# Editing a minibinder against a DjlA domain protein

The target was the co-chaperone DjlA N-terminal domain-containing protein from Hyphomicrobiales.

Target sequence: MFGVLKKALGGASREVSAAYGENKDFLEAACAAVALVAAADGDIEDSERQKATRLLSNHGELSKLYKQTDIEQTLATMFARAKDASGRQQLARELDDIKGRPSGAKMAEDVYLIGLDIAHADGEVEPQEQDVLNRLAARLGVDPARFEF

Starting binder sequence: MEEKVEKIYKKFAKRVEERGPNNVGEWVEAIEALFDDIEEEYSDAREAFEIALRVLKRVKEKIGEGMYNSLMHRVKELFDSAIKMVEEELAQ

Folding the sequences together gives this model.
């Protein structure tokens, strides 16, 4: 009696996964967002790197789509870029690359939500992190009012 | 009806605790297993859809009490879709 519903739910899930997994744009945008939020206070502490790595490695959609080594390497690259203004501009451009893709609006929402996850990992969001989140939302074309913390 | 809903809800909650679904696809599998649980015990379609609806709504409410994160946002959307589909079946 539930066969049609099961098929519909399974089909929708597979379509989303196929679009995200076509290339590394989703992984790169997610890692860029995390690195920008982590760098909001200036310095990126080793504890912040470790938390970001655990968060992304345990993120169910990322771990389904990408190898653990790809997640770690991409995040390390983005953290290295976050150290100066030129690198942070490169990270911001990674966010632009997903908007025109199939499912790009949904990817943008997921990237923003991952940025929120890392900002809230240590409790209250600092003013500098909130500024970065606002800039992420604007750049991704995401309405932050749709997501409540 | 409430006793039937509670029985199925508890079975679902235990399965979720044991499996630890970690992505949308695994949550889809959990919902499929929920439907299988209901079909195994209840042969009347209207009763089965009503039980499913009430369990899905209760799970969604419980998810809303937990920590908000990127996965849980998508899981809430999944449950909204499942609820809508069951409501459409009941409204025939």
């Amino acid at each position: 009696m539930f066969g049609v519903l099961k098929k519909a739910l399974g089909g929708a899930s597979r379509e989303v996964s196929a679009a995200y997994g076509e290339n590394k744009d989703f992984l790169e945008a997610a890692c860029a967002a995390v690195a920008l939020v982590a760098a909001a206070d200036g310095d990126i502490e080793d504890s912040e790197r470790q938390k970001a790595t655990r968060l992304l490695s345990n993120h169910g959609e990322l771990s389904k789509l990408y190898k653990q080594t790809d997640i770690e390497q991409t995040l390390a690259t983005m953290f290295a870029r976050a150290k100066d203004a030129s690198g942070r501009q490169q990270l911001a451009r990674e966010l632009d690359d997903i908007k025109g893709r199939p499912s790009g609006a949904k990817m943008a929402e997921d990237v923003y939500l991952i940025g929120l996850d890392i900002a809230h990992a240590d409790g209250e969001v600092e003013p500098q992190e909130q500024d970065v989140l606002n800039r992420l939302a604007a750049r991704l074309g995401v309405d932050p009012a749709r997501f409540e913390f | 009806m409430e006793e039937k809903v509670e029985k199925i809800y508890k079975k679902f909650a235990k399965r979720v605790e044991e499996r630890g679904p970690n992505n949308v696809g695994e949550w889809v599998e959990a919902i499929e297993a929920l439907f299988d649980d209901i079909e195994e015990e209840y042969s009347d379609a209207r009763e089965a859809f009503e039980i499913a609806l009430r369990v899905l709504k209760r799970v969604k409410e419980k998810i809303g009490e937990g920590m908000y994160n990127s996965l849980m946002h998508r899981v809430k959307e999944l449950f909204d879709s499942a609820i809508k589909m069951v409501e459409e079946e009941l409204a025939q």

All structures and binding outcomes here were computed, and experiments might show something different.

## The edges of the interface

The first design made the edit G25N in helix 2 of the starting binder, which served as the baseline. The glycine only grazed target S13. The predicted effect on binding was neutral. The asparagine hydrogen-bonded to target S13 and S17, perhaps merely replacing bonds to water, and was not kept.

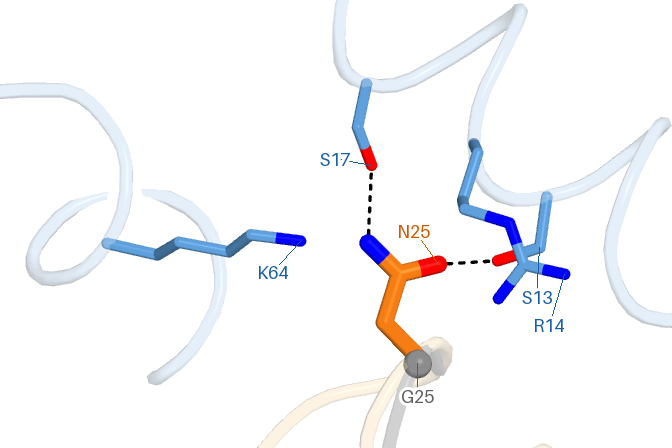
G25N near target S13 and S17, with the old residue in gray, the new one in orange and target residues in blue. These views use one predicted model apiece and draw its polar contacts as dashes; the discussion ignores those that don't recur across predictions.

Y68Q changed the loop before binder helix 4, where the tyrosine lay against target L113, F147 and F149. Relative to the baseline, it gave an equivalent predicted binder. Glutamine touched only target F149, suggesting that the ring's other contacts contributed little. The tyrosine stayed.

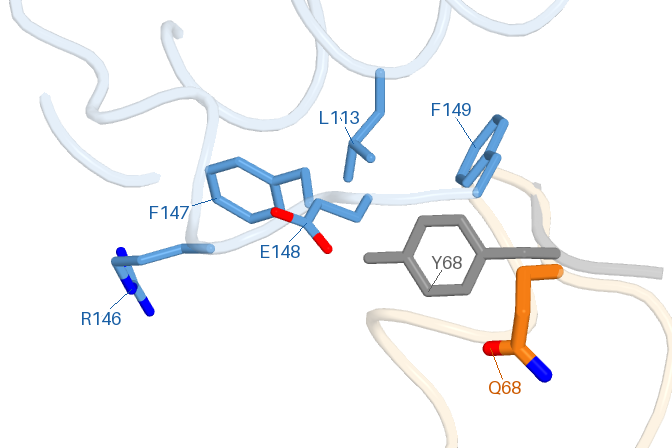
Y68Q beside target L113, F147 and F149.

## Helix 2 and the target's N-terminus

E39M replaced a helix 2 glutamate that rested on target M1 and F2 and hydrogen-bonded to their backbone. The sequence containing it was predicted to bind more loosely and was dropped. No reliable bound arrangement emerged, leaving the cause uncertain, although a carboxylate generally suits exposed backbone NH groups better than methionine does.

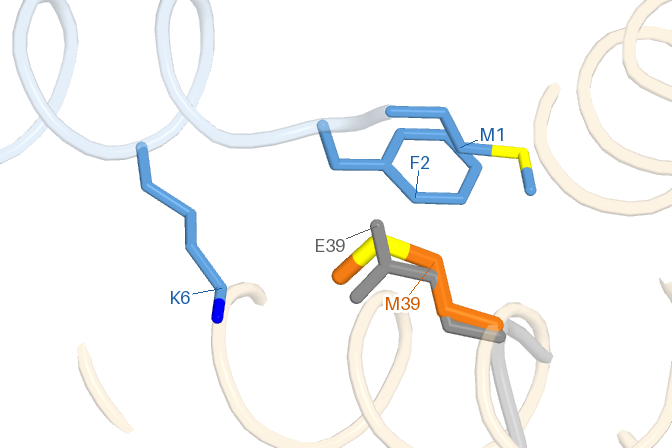
E39M overlaid on the baseline's pose, with target M1, F2 and K6.

E32M altered the same helix where a glutamate leaned against target K6. Carrying this edit, the modelled complex appeared less stable than the baseline, so the glutamate remained. The binder could not be placed with confidence. Possibly a polar side chain was preferable beside the charged lysine.

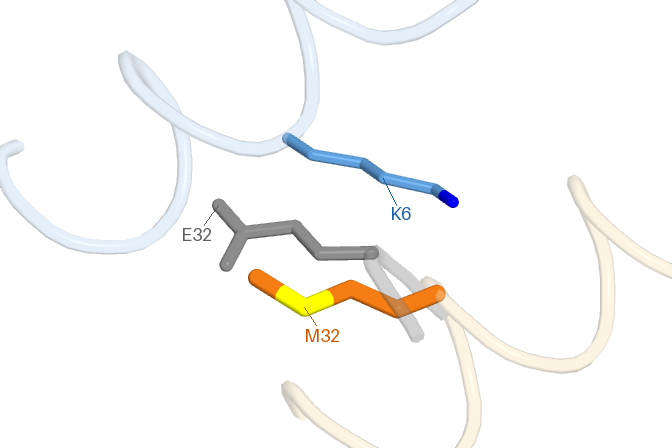
E32M next to target K6.

## Around the target's two termini

H73F was in binder helix 4, where the histidine contacted target L113 and F147. The computed expectation was that it strengthened binding greatly. Phenylalanine kept those contacts and reached target E148 and F149, while binder M72 also met target F149. A nonpolar ring probably suited this leucine and phenylalanine patch better than a polar imidazole. This design became the baseline.

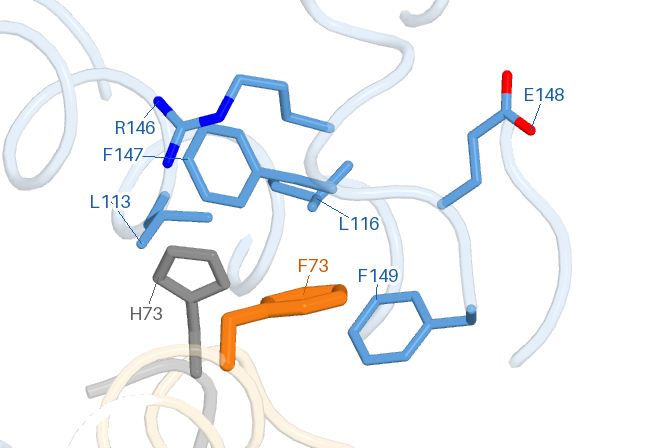
H73F among target L113, F147, E148 and F149.

E32Q returned to the helix 2 glutamate lying against target K6. The predicted binding verdict was steady, and the edit was not adopted. Glutamine preserved the contact and hydrogen-bonded to that lysine's backbone. Taken with E32M, this suggested that polarity mattered more here than negative charge.

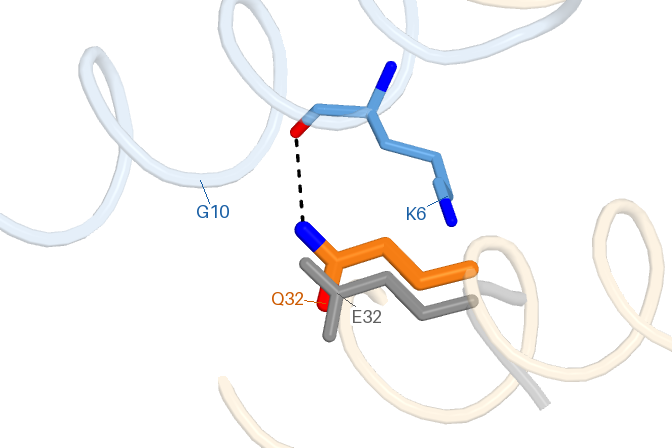
E32Q with target K6 and G10.

F73V exchanged the helix 4 ring that touched target L113, F147, E148 and F149. Its effect on predicted binding was negative. Valine no longer reached target E148, and binder M72 lost target F149. Since valine is also nonpolar, the patch seemed to reward size as well as hydrophobicity. Phenylalanine was retained.

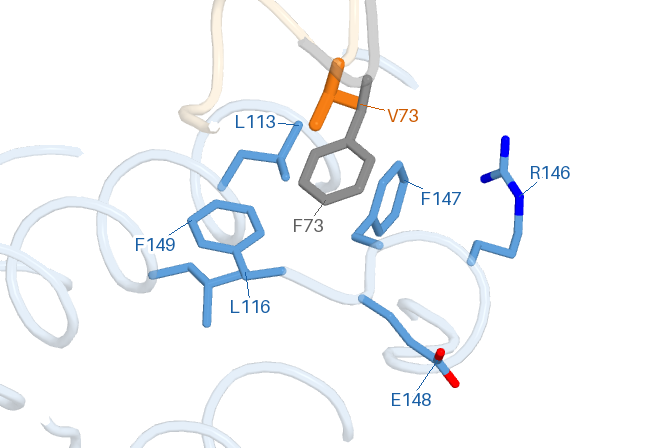
F73V facing target L113, F147, E148 and F149.

## Along helix 4

S70N replaced a serine near the start of binder helix 4. The serine sat against target L113, hydrogen-bonded to its backbone, and bonded to target D117 through both side chain and backbone. Relative to the baseline, the edit made a far poorer predicted binder and was discarded.

Asparagine hydrogen-bonded to target H59 and touched target D110 and L113, but of the serine's bonds it kept only the one from its own backbone to target D117. Binder M72 and F73 also lost contacts. The site probably needed a short polar group that could bond without displacing its neighbors.

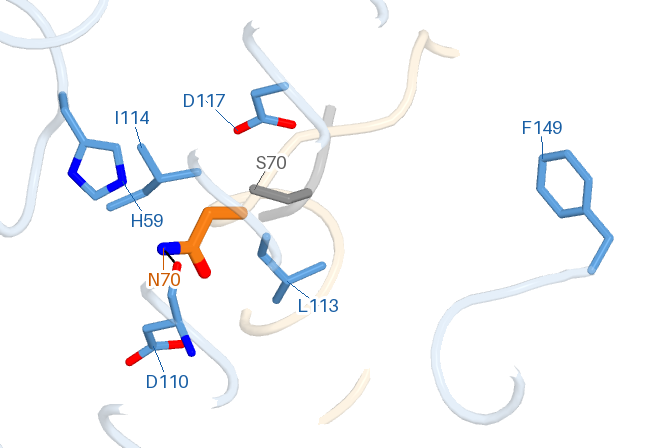
S70N amid target H59, D110, L113 and D117.

R74Q removed an arginine one turn farther along. It had formed salt bridges with target E109 and D110, lain against target K106 and hydrogen-bonded to that lysine's backbone. The sequence containing R74Q was expected to bind much more loosely and was set aside. There was no dependable structure to inspect, but a neutral amide cannot form salt bridges, a likely cost beside these acids.

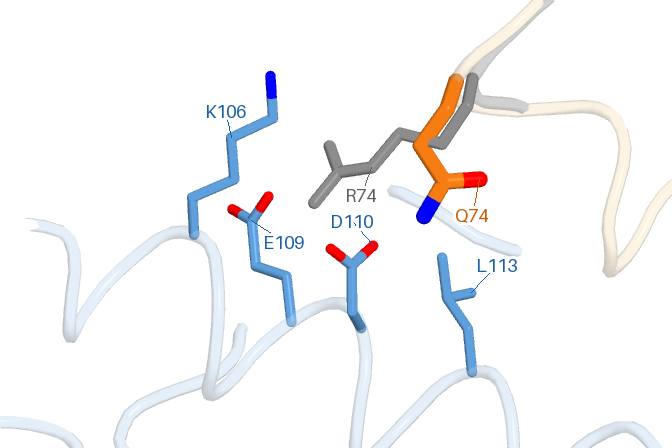
R74Q superimposed on the baseline's pose, with target K106, E109 and D110.

A82Y changed a helix 4 alanine that just brushed target L9. With it, the computed complex appeared far less stable than the baseline. Tyrosine contacted target L5 and L9, but binder V28 lost target L9, and binder M72 and F73 lost contacts at the target's C-terminus. The bulky ring may have nudged the binder out of position. The alanine stayed.

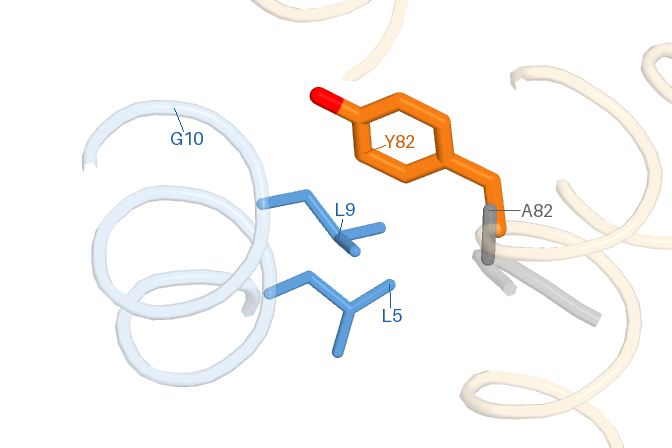
A82Y alongside target L5, L9 and G10.

N69I sat at the start of helix 4, where asparagine made only glancing contact with target D117 and F149. The prediction was that it strengthened binding. Isoleucine nestled against target L116, D117, H120 and F149, and its backbone hydrogen-bonded to target D117. Binder Y68 also gained packing against target L55 and a hydrogen bond to its backbone. The branched hydrocarbon probably covered an underused, partly nonpolar surface. N69I joined H73F in the baseline.

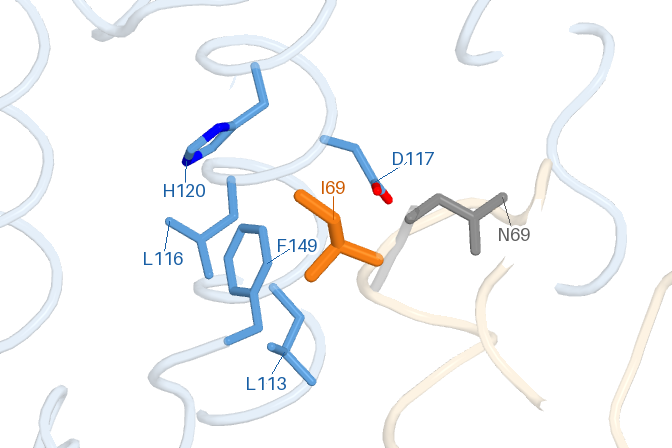
N69I with target L116, D117, H120 and F149.

E89P changed the far end of helix 4, where glutamate rested on target L5. The predicted verdict was sharply worsened binding, and the edit was dropped. No trustworthy placement of the binder resulted. Proline lacks the backbone NH that a helix needs, so it may have disrupted this stretch.

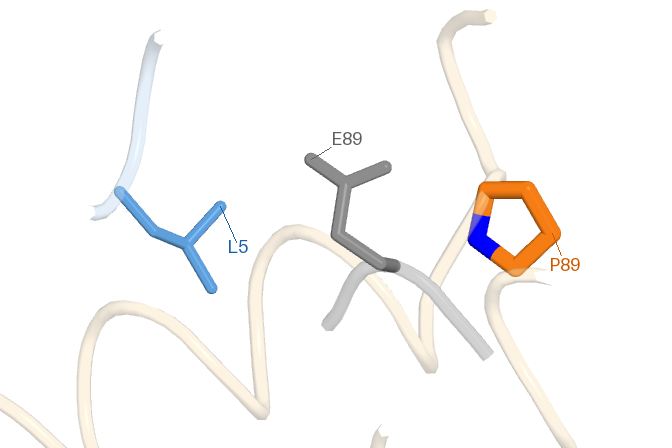
E89P laid over the baseline's pose, near target L5.

R74K revisited the helix 4 arginine that bridged to target E109 and D110 and bonded to the backbone of target K106. The computed effect on binding was negative. Lysine kept the salt bridge to target D110 but lost the other bridge and the backbone bond, while remaining near the positive charge of target K106. Charge alone apparently could not replace arginine's broad, hydrogen-bonding guanidinium group, so arginine stayed.

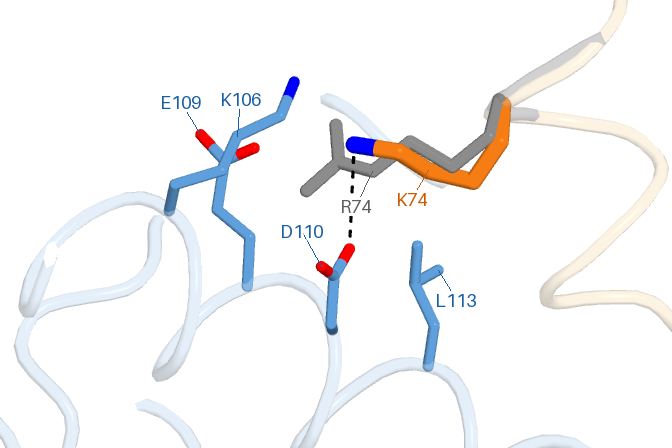
R74K beside target K106, E109 and D110.

R74N put a short amide in place of the same arginine, with its links to target K106, E109 and D110. Compared with the baseline, it made a poorer predicted binder and was not kept. Asparagine hydrogen-bonded to target K106 and D110, probably too little to offset the missing salt bridges. The contacts did not explain why glutamine, tried on an earlier baseline, had cost more.

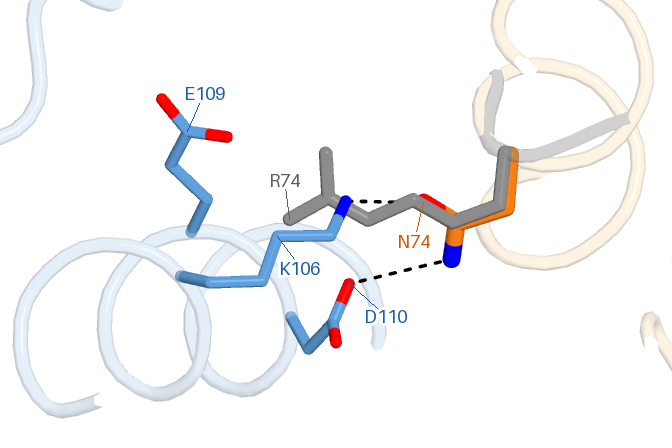
R74N near target K106, E109 and D110.

## The target's N-terminal tip and acidic patch

A45S added a hydroxyl to a helix 3 alanine that scarcely reached target M1. The sequence containing it was predicted to bind about as tightly as before. Serine made fuller contact with that methionine but formed no hydrogen bond to the target, which may be why little changed. The baseline stood.

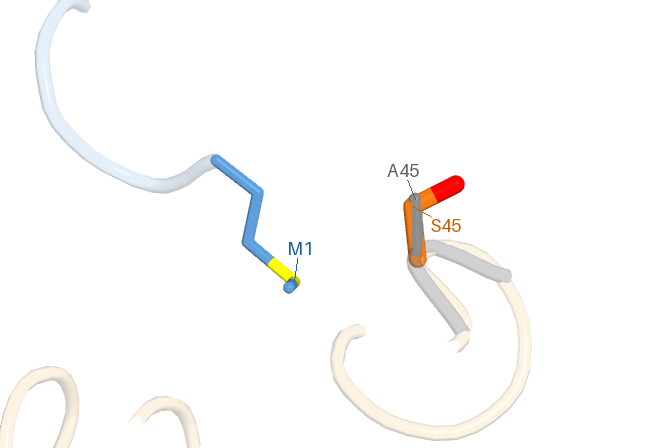
A45S next to target M1.

R74F placed an aromatic ring in helix 4 where arginine had engaged target K106, E109 and D110. Carrying it, the modelled complex appeared much less stable than the baseline, and it was discarded. Its bound geometry was too uncertain to interpret. Presumably phenylalanine suited the acidic patch poorly, offering neither charge nor side-chain hydrogen bonds.

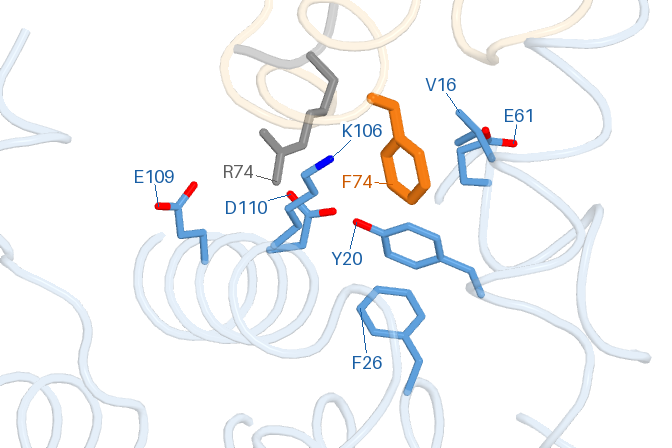
R74F with target residues including K106, E109 and D110.

E39M was then tried on the baseline containing H73F+N69I, where the helix 2 glutamate still touched target M1 and F2 and bonded to their backbone. The expectation this time was that it left binding essentially unchanged. Methionine lost the hydrogen bonds but still lay against both residues. The improved helix 4 contacts may have made those bonds less important than in the starting binder. The edit was not carried forward.

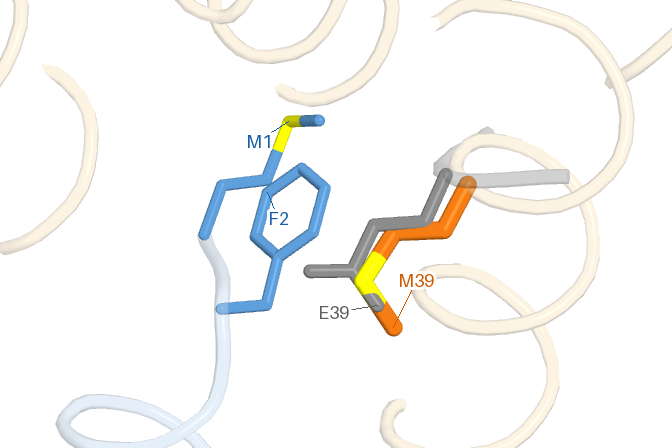
E39M beside target M1 and F2.

## The whole interface

The best design overall carried H73F+N69I and was predicted to bind far better than the start, with a confidently modelled interface.

Final binder sequence: MEEKVEKIYKKFAKRVEERGPNNVGEWVEAIEALFDDIEEEYSDAREAFEIALRVLKRVKEKIGEGMYISLMFRVKELFDSAIKMVEEELAQ

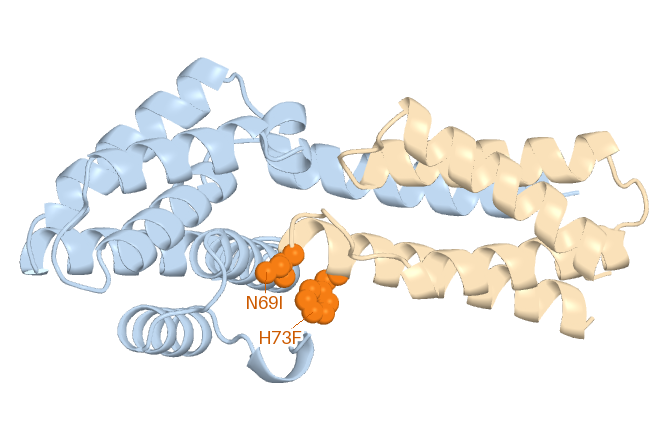
The final complex, with the target in pale blue, the binder in pale orange and the side chains from H73F+N69I as orange spheres.

The predictions favored substantial nonpolar side chains early in binder helix 4: phenylalanine at 73 against target L113, F147 and F149, and isoleucine at 69 against target L116, H120 and F149. Beside them, they favored specific polar partners: a small serine at binder 70 for target D117, and arginine at binder 74 for target E109 and D110. Every replacement tried for that arginine, even lysine, weakened predicted binding.

On the target's N-terminal helix, F2, L5 and L9 were covered by the nonpolar binder residues V28, F35, I38, A48, F49, A52 and M85, while binder D36 formed a salt bridge with target K6. None of these was edited, so their individual importance remained untested. Nearby, the predictions favored a polar residue at binder 32, whereas the preference for glutamate at 39 depended on the baseline.

They argued against a bulky ring at binder 82 and proline at 89, and gave no reward for extra contacts at 25 or 45. Overall, they favored covering the nonpolar surface near the target's C-terminus while preserving the hydrogen bonds and salt bridges beside it.